Scientist: The target is the thioredoxin domain of chloroplastic Thioredoxin-like 1-2 from Arabidopsis thaliana: ANHLVDSLLNAGDRLVVLDFYSPGCGGCKSLHPKICQLAETNPNVMFLKVNQEELRTMCHGLNVHVLPFFKFYRGAEGKVCSFSCTIATINKFKKALDKHGS

The starting minibinder is: MKALLARQAAVARLLEQPVKDVMALAEAAKSGRSKEGRRVVRRLRKYNRKEYRKAKKKEGGEDLLGQYEELEQLLIRIDAELKAQ

The two are predicted to dock like this:
Amino acid sequence: ANHLVDSLLNAGDRLVVLDFYSPGCGGCKSLHPKICQLAETNPNVMFLKVNQEELRTMCHGLNVHVLPFFKFYRGAEGKVCSFSCTIATINKFKKALDKHGS
Amino acid sequence: MKALLARQAAVARLLEQPVKDVMALAEAAKSGRSKEGRRVVRRLRKYNRKEYRKAKKKEGGEDLLGQYEELEQLLIRIDAELKAQ
């Protein structure tokens, strides 16, 4: 958890996207290449992957109960949205990036 | 004081603490409104203690106890600096 705090501190006013995943999650695997493409085209957004299998109890403490799951943080506003999505609903993710990414 | 407020805000953001109070504390501290800032610290500490107790009982919540404890100590230090103003 301390590394997440450090990352949020270091992000300044940048949008931070926490990407909760696990290696055994098929939906996570399907999304990964697309999330990488979005990260490459949004260099001002900090993308952080959180491996739920390594940090299972912490993820449950943060109320992450379904994977893949995303939390968006923006500066002083804190968490501005959170949701799960699939490759079929990737537009939900893109809309969140457009809304909060500037 | 600046560093304390920045760290306090980062921990509070991870723990999803009340955004309006976190922002109000930072504004009060920057503006020299020490009594207002101390009232906000009391509210944040009360909320944080409540959330700490919930985390102790919750499956998975125990991994965050260190962060709740750090937030309490950061708020105590911020309060002391506001009192000294």

Colleague: All structures here are predicted, and every verdict on binding is computed from their interfaces rather than measured.

Scientist: What does A10->M do in the binder's first helix?

Colleague: Predicted affinity decreases sharply. A10 rests against target L9, whereas the methionine mutant cannot be docked reliably. The spot probably lacks room for a long side chain.

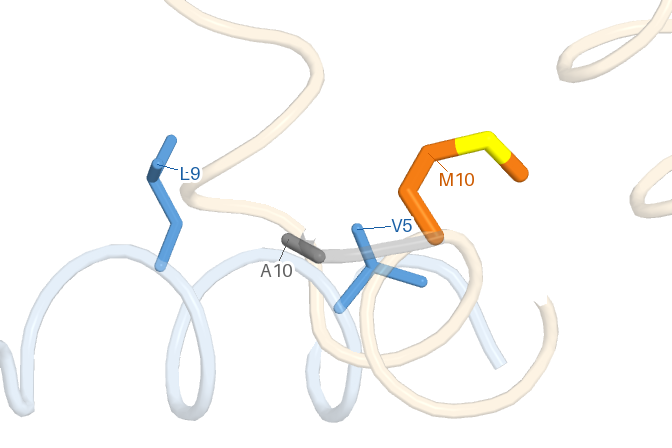
A10->M laid onto the earlier pose near target V5 and L9, with the old side chain gray, the new orange and target residues blue. These views use one predicted model apiece and draw its polar contacts as dashes; some don't hold up in repeat predictions, and the text doesn't count them.

Scientist: And A10->V + G61->Q, which also changes helix 4?

Colleague: The modelled interface deteriorates. Binder A10 touched target L9 and binder G61 grazed the target's own G61, but now no dependable pose emerges. Both substitutions add bulk, so either could be responsible.

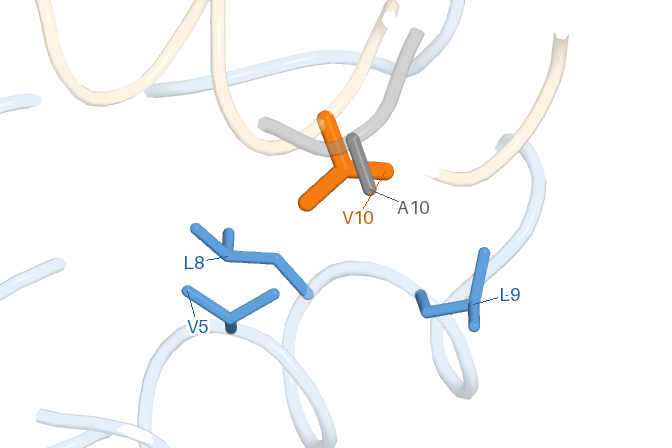
A10->V with target V5, L8 and L9.

Scientist: What about E16->Y, in the loop after helix 1?

Colleague: There is a large decrease in predicted affinity. E16 forms salt bridges with target K71 and K79, and with tyrosine the binder's placement becomes uncertain. Those two lysines likely need a negative partner.

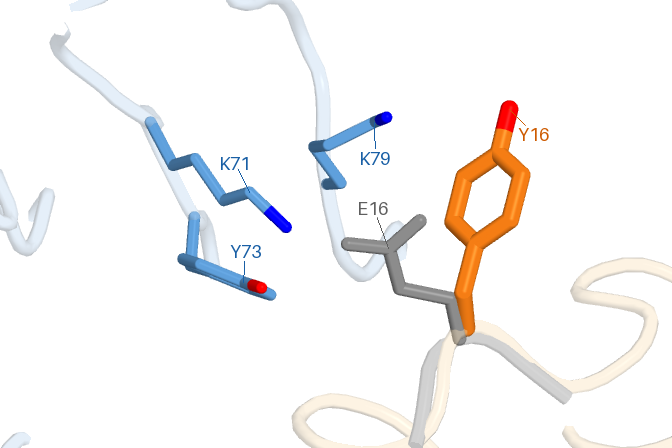
E16->Y with target K71, Y73 and K79.

Scientist: How does D63->A fare in helix 4?

Colleague: The modelled interface improves greatly, and this mutant becomes the reference, the design that subsequent substitutions build on. Aspartate hydrogen-bonded to target T57 and the backbone of M58; alanine simply packs against both. Perhaps those bonds did not repay the cost of stripping water from a charged group.

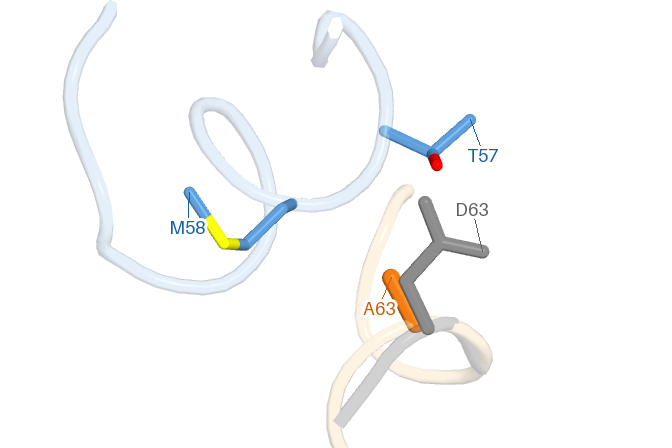
D63->A with target T57 and M58.

Scientist: What happens with binder G61->Q alone?

Colleague: Predicted affinity decreases. Glutamine makes fuller contact with target G61 than glycine did, but binder K58 loses its hydrogen bonds to that residue's backbone and to target N63. The added side chain may displace the neighboring binder loop.

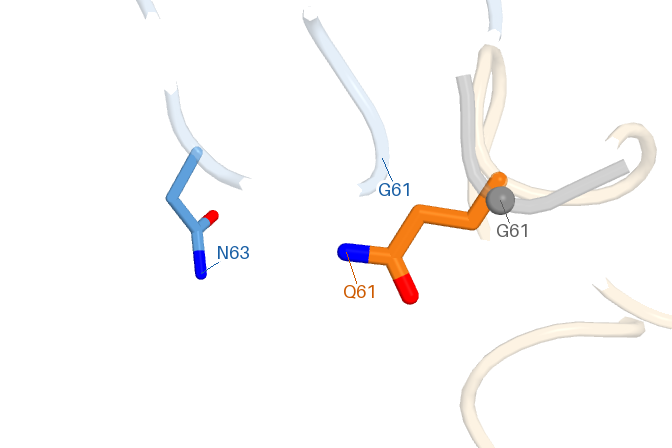
Binder G61->Q with target G61 and N63.

Scientist: And G60->Q, within that loop?

Colleague: The modelled interface deteriorates severely. The glycine skims target T57, M58, H60 and G61, and the mutant has no convincing bound arrangement. This turn may need glycine's small size or its backbone flexibility.

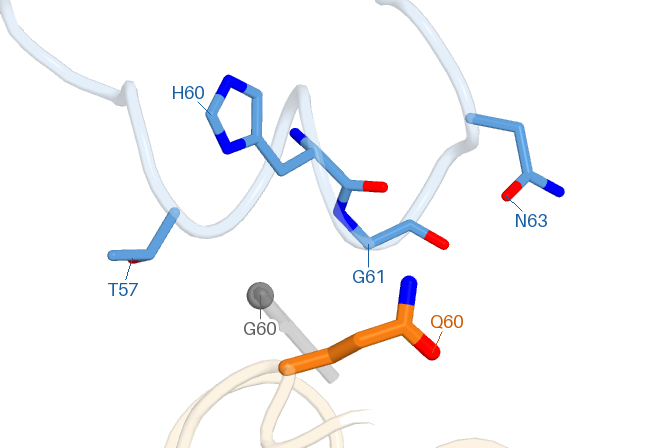
G60->Q overlaid on the earlier pose, with target T57, H60, G61 and N63.

Scientist: Further along helix 4, what does Q67->I do?

Colleague: It greatly decreases predicted affinity. Isoleucine keeps the contact with target A1 but cannot hydrogen-bond to N2, and binder R7 and L14 both lose their packing against target V5. A branched hydrophobic residue seems to suit this site less than a polar one.

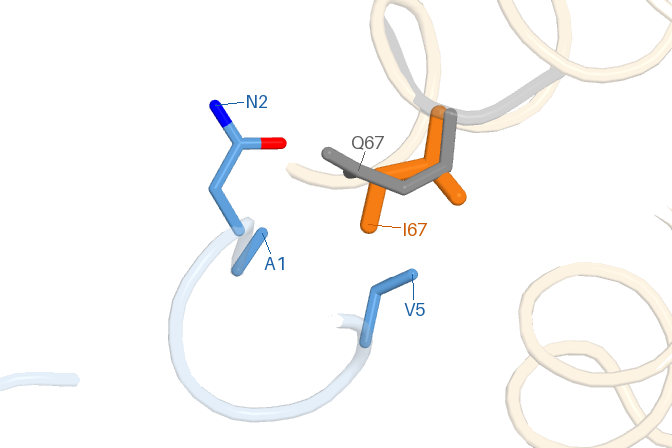
Q67->I with target A1, N2 and V5.

Scientist: What comes of R13->A + L14->F in helix 1?

Colleague: Predicted affinity increases greatly, making this the new reference. Like leucine, F14 contacts target L4, V5 and L62, but it trades L8 for A1 and M58. A13 gives up arginine's hydrogen bond to the target G75 backbone and only brushes the surface.

Elsewhere, binder E16 gains a hydrogen bond to target Y73 and binder E62 meets target T57, while binder R7, V11 and M23 lose some packing. The aromatic ring plausibly fills the hydrophobic patch better, though this mutant cannot separate the two substitutions.

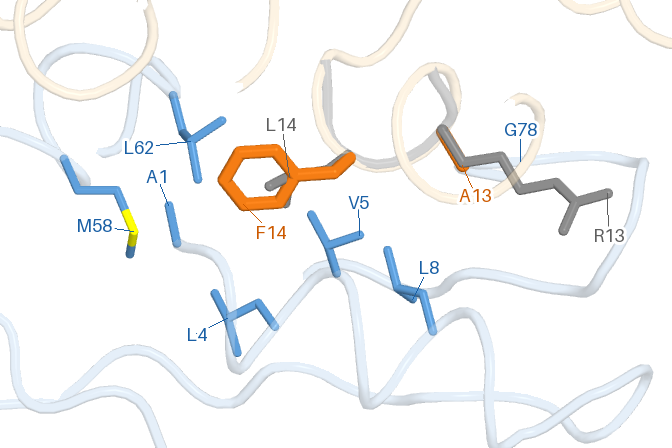
R13->A + L14->F with target A1, L4, V5, L8, M58, L62 and G78.

Scientist: How about F14->N + K58->N?

Colleague: The modelled interface deteriorates drastically, leaving no trustworthy pose. F14 covered the hydrophobic patch, and K58 reached from its loop to the target G61 backbone and N63. Asparagine may be too polar for the first job, too short for the second, or both.

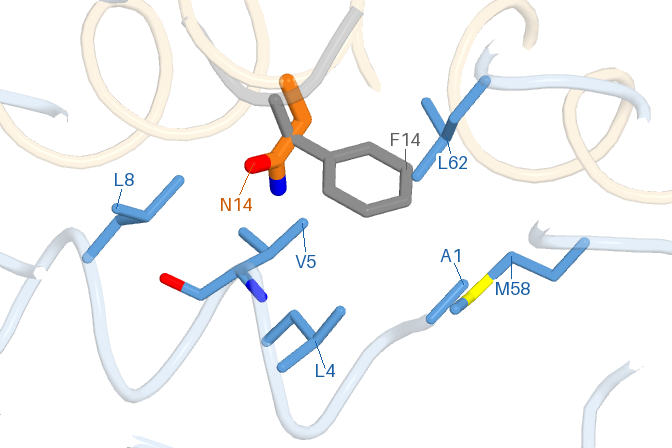
F14->N superimposed on the earlier pose, with target A1, L4, V5, L8, M58 and L62.

Scientist: And F14->L + V19->I, spanning helices 1 and 2?

Colleague: Predicted affinity decreases. Leucine no longer reaches target M58, and binder E16 loses its bond to target Y73, although binder V11 regains target V5. Position 19 lies against target E77 either way. That suggests the ring matters, but the isoleucine could contribute too.

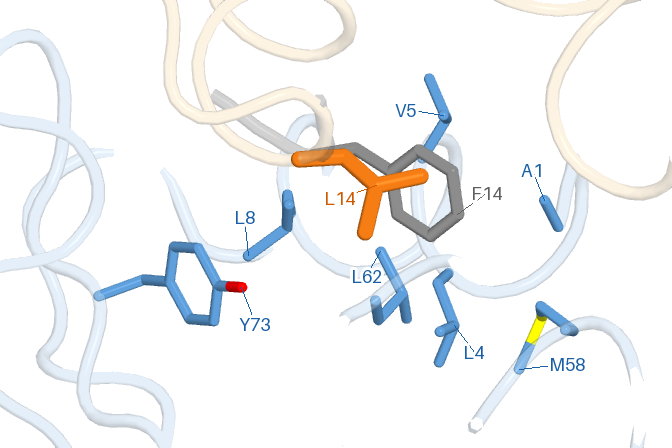
F14->L with target A1, L4, V5, L8, M58, L62 and Y73.

Scientist: What about two loop substitutions, E16->Y + E59->N?

Colleague: They bring a steep decrease in predicted affinity. Y16 hydrogen-bonds to target K71 and Y73 and lies against K79, but both salt bridges are gone. Position 59 makes only glancing contact before and after, while binder F14 loses target M58 and binder E62 and A63 lose target T57. Hydrogen bonds apparently cannot replace the charge, though N59 may share the blame.

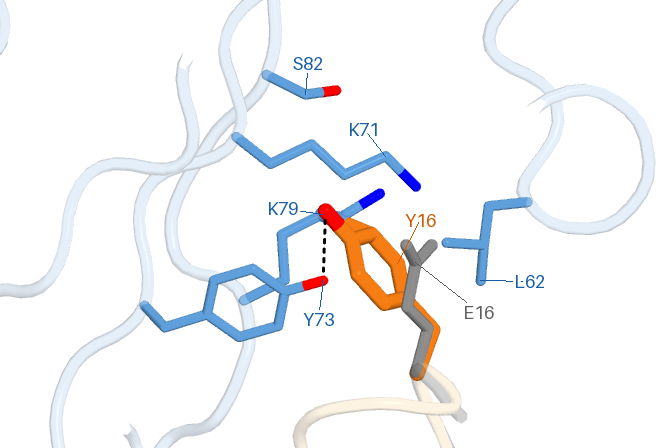
E16->Y with target L62, K71, Y73, K79 and S82.

Scientist: How does V19->A + A26->I turn out in helix 2?

Colleague: The modelled interface improves, and both substitutions join the reference. A19 still meets target E77, and I26 lightly touches target A76, where alanine had no steady contact. Binder M23 now settles against both of those residues. The helix may sit more snugly, through either substitution or both.

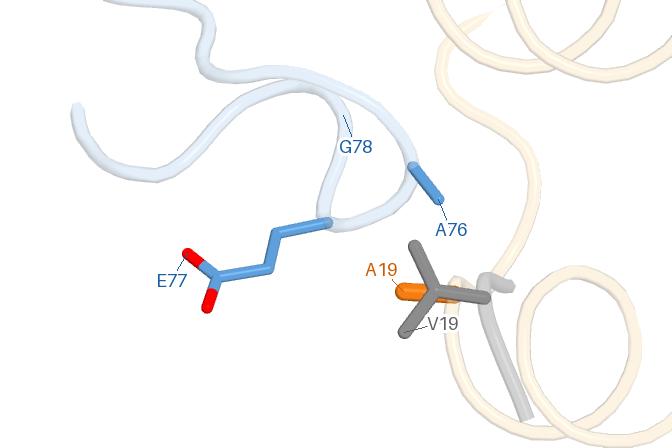
V19->A with target A76, E77 and G78.

Scientist: What is the result of E16->V + Q67->K?

Colleague: Predicted affinity decreases substantially. V16 touches target K79 but forfeits both salt bridges and the bond to Y73. K67 keeps the hydrogen bond to target N2 and adds packing against A1, N2 and V5. The missing carboxylate is the likelier cause, although it is not isolated here.

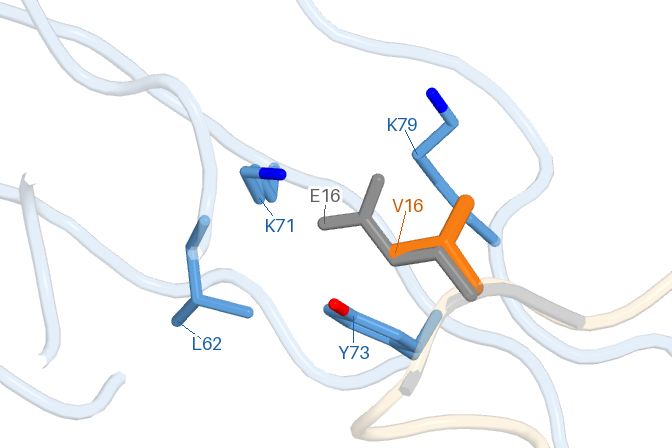
E16->V with target L62, K71, Y73 and K79.

Scientist: And A13->Y, back in helix 1?

Colleague: The modelled interface deteriorates markedly. Where alanine hardly met the target, tyrosine lies along A76, E77 and G78 and hydrogen-bonds to the A76 backbone. However, binder E16 loses packing against target K71, as does binder M23 against target E77. The ring may win its contacts at its neighbors' expense.

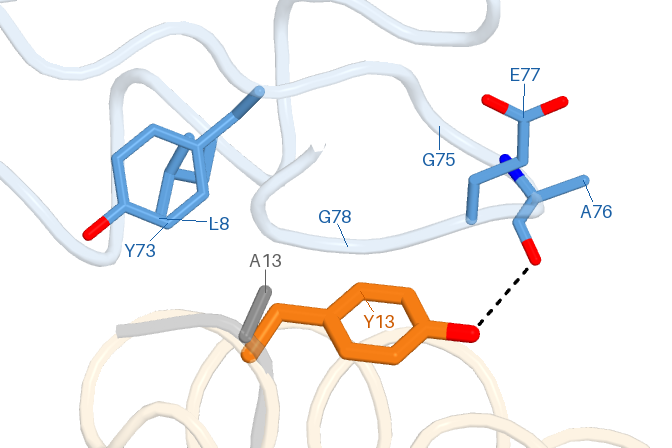
A13->Y with target L8, Y73, G75, A76, E77 and G78.

Scientist: What does V11->S do in the same helix?

Colleague: Predicted affinity decreases by a wide margin. Both side chains only graze target V5, so direct contacts explain little. The binder shifts, and its E16 loses packing against target K71 and the bond to Y73. Valine may help hold helix 1 in position.

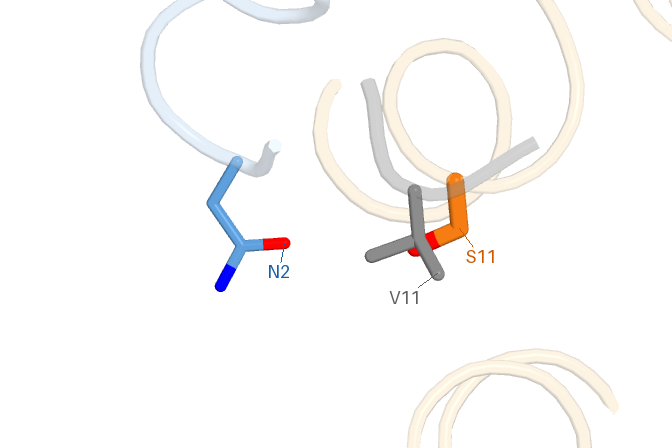
V11->S with target N2, the old binder laid onto the new pose.

Scientist: How about R7->H + A19->G, in helices 1 and 2?

Colleague: The modelled interface deteriorates heavily, and the binder has no reliable placement. R7 formed a salt bridge with target D6, and A19 rested on target E77. Histidine is shorter and mostly neutral, while glycine removes a methyl group and tends to loosen helices, so either could hurt.

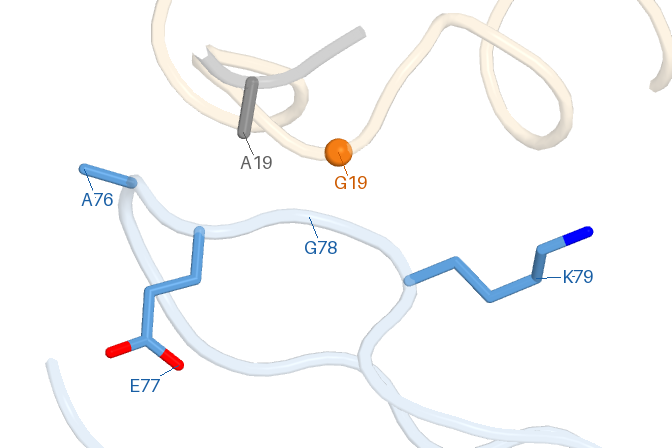
A19->G with target A76, E77, G78 and K79.

Scientist: And F14->Y + Q67->N?

Colleague: Predicted affinity is essentially unchanged, so the reference stays. Y14 retains target L4, V5, M58 and L62 but not A1. N67 loses the hydrogen bond to target N2, and binder E16 loses its packing on target K71 and its bond to Y73. Those contacts seem dispensable here, with an aromatic ring and the salt bridges still present.

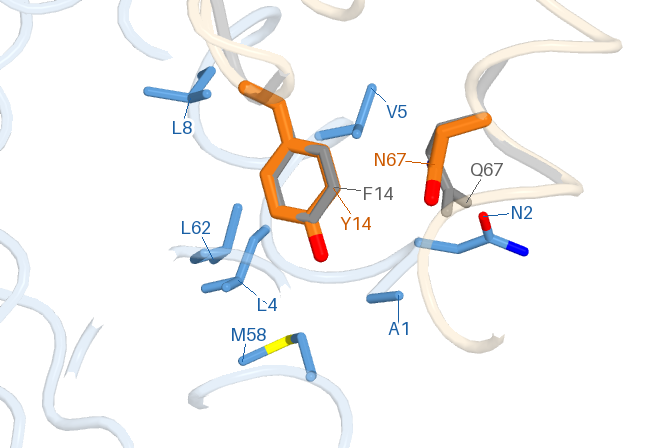
F14->Y + Q67->N with target A1, N2, L4, V5, L8, M58 and L62.

Scientist: Which design ranks highest overall?

Colleague: The one carrying R13->A + L14->F + V19->A + A26->I + D63->A. Its interface is confidently modelled, and its predicted affinity is far above that of the start. Its sequence is: MKALLARQAAVAAFLEQPAKDVMALIEAAKSGRSKEGRRVVRRLRKYNRKEYRKAKKKEGGEALLGQYEELEQLLIRIDAELKAQ

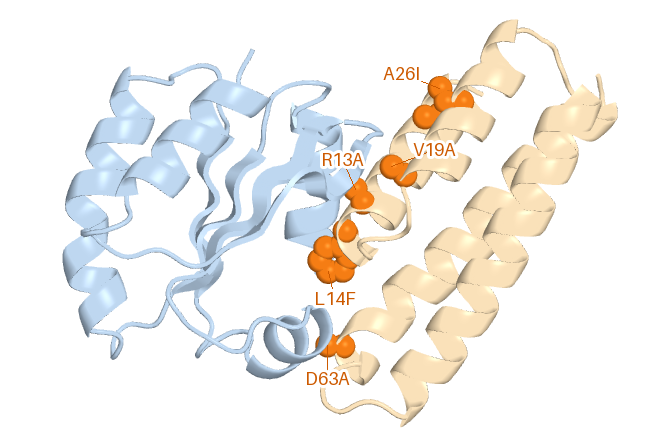
The final complex, with the target pale blue, the binder pale orange and side chains that differ from the start as orange spheres.

Scientist: So what does this target want from a binder?

Colleague: The predictions favor two anchors: an aromatic residue at binder position 14, over target L4, V5, M58 and L62, and glutamate at 16, paired with target K71 and K79. Around them, the best model has binder R7 beside target D6, binder K58 bonded to target G61 and N63, binder L64 against target G61 and L62, and binder M23 against target A76 and E77.

They also favor small residues where the chains approach closely: alanine at binder positions 10 and 63, and glycine at 60 and 61. Alanine at 13 and 19 and isoleucine at 26 belong to the best design, though each arrives as half of a pair. Valine is preferred to serine at 11, and a polar amide suits 67.

The changes to avoid, by these predictions, are removing the charge at 16, placing isoleucine at 67, and adding bulk at 10, 13, 60 or 61, even when the larger side chain makes new contacts of its own.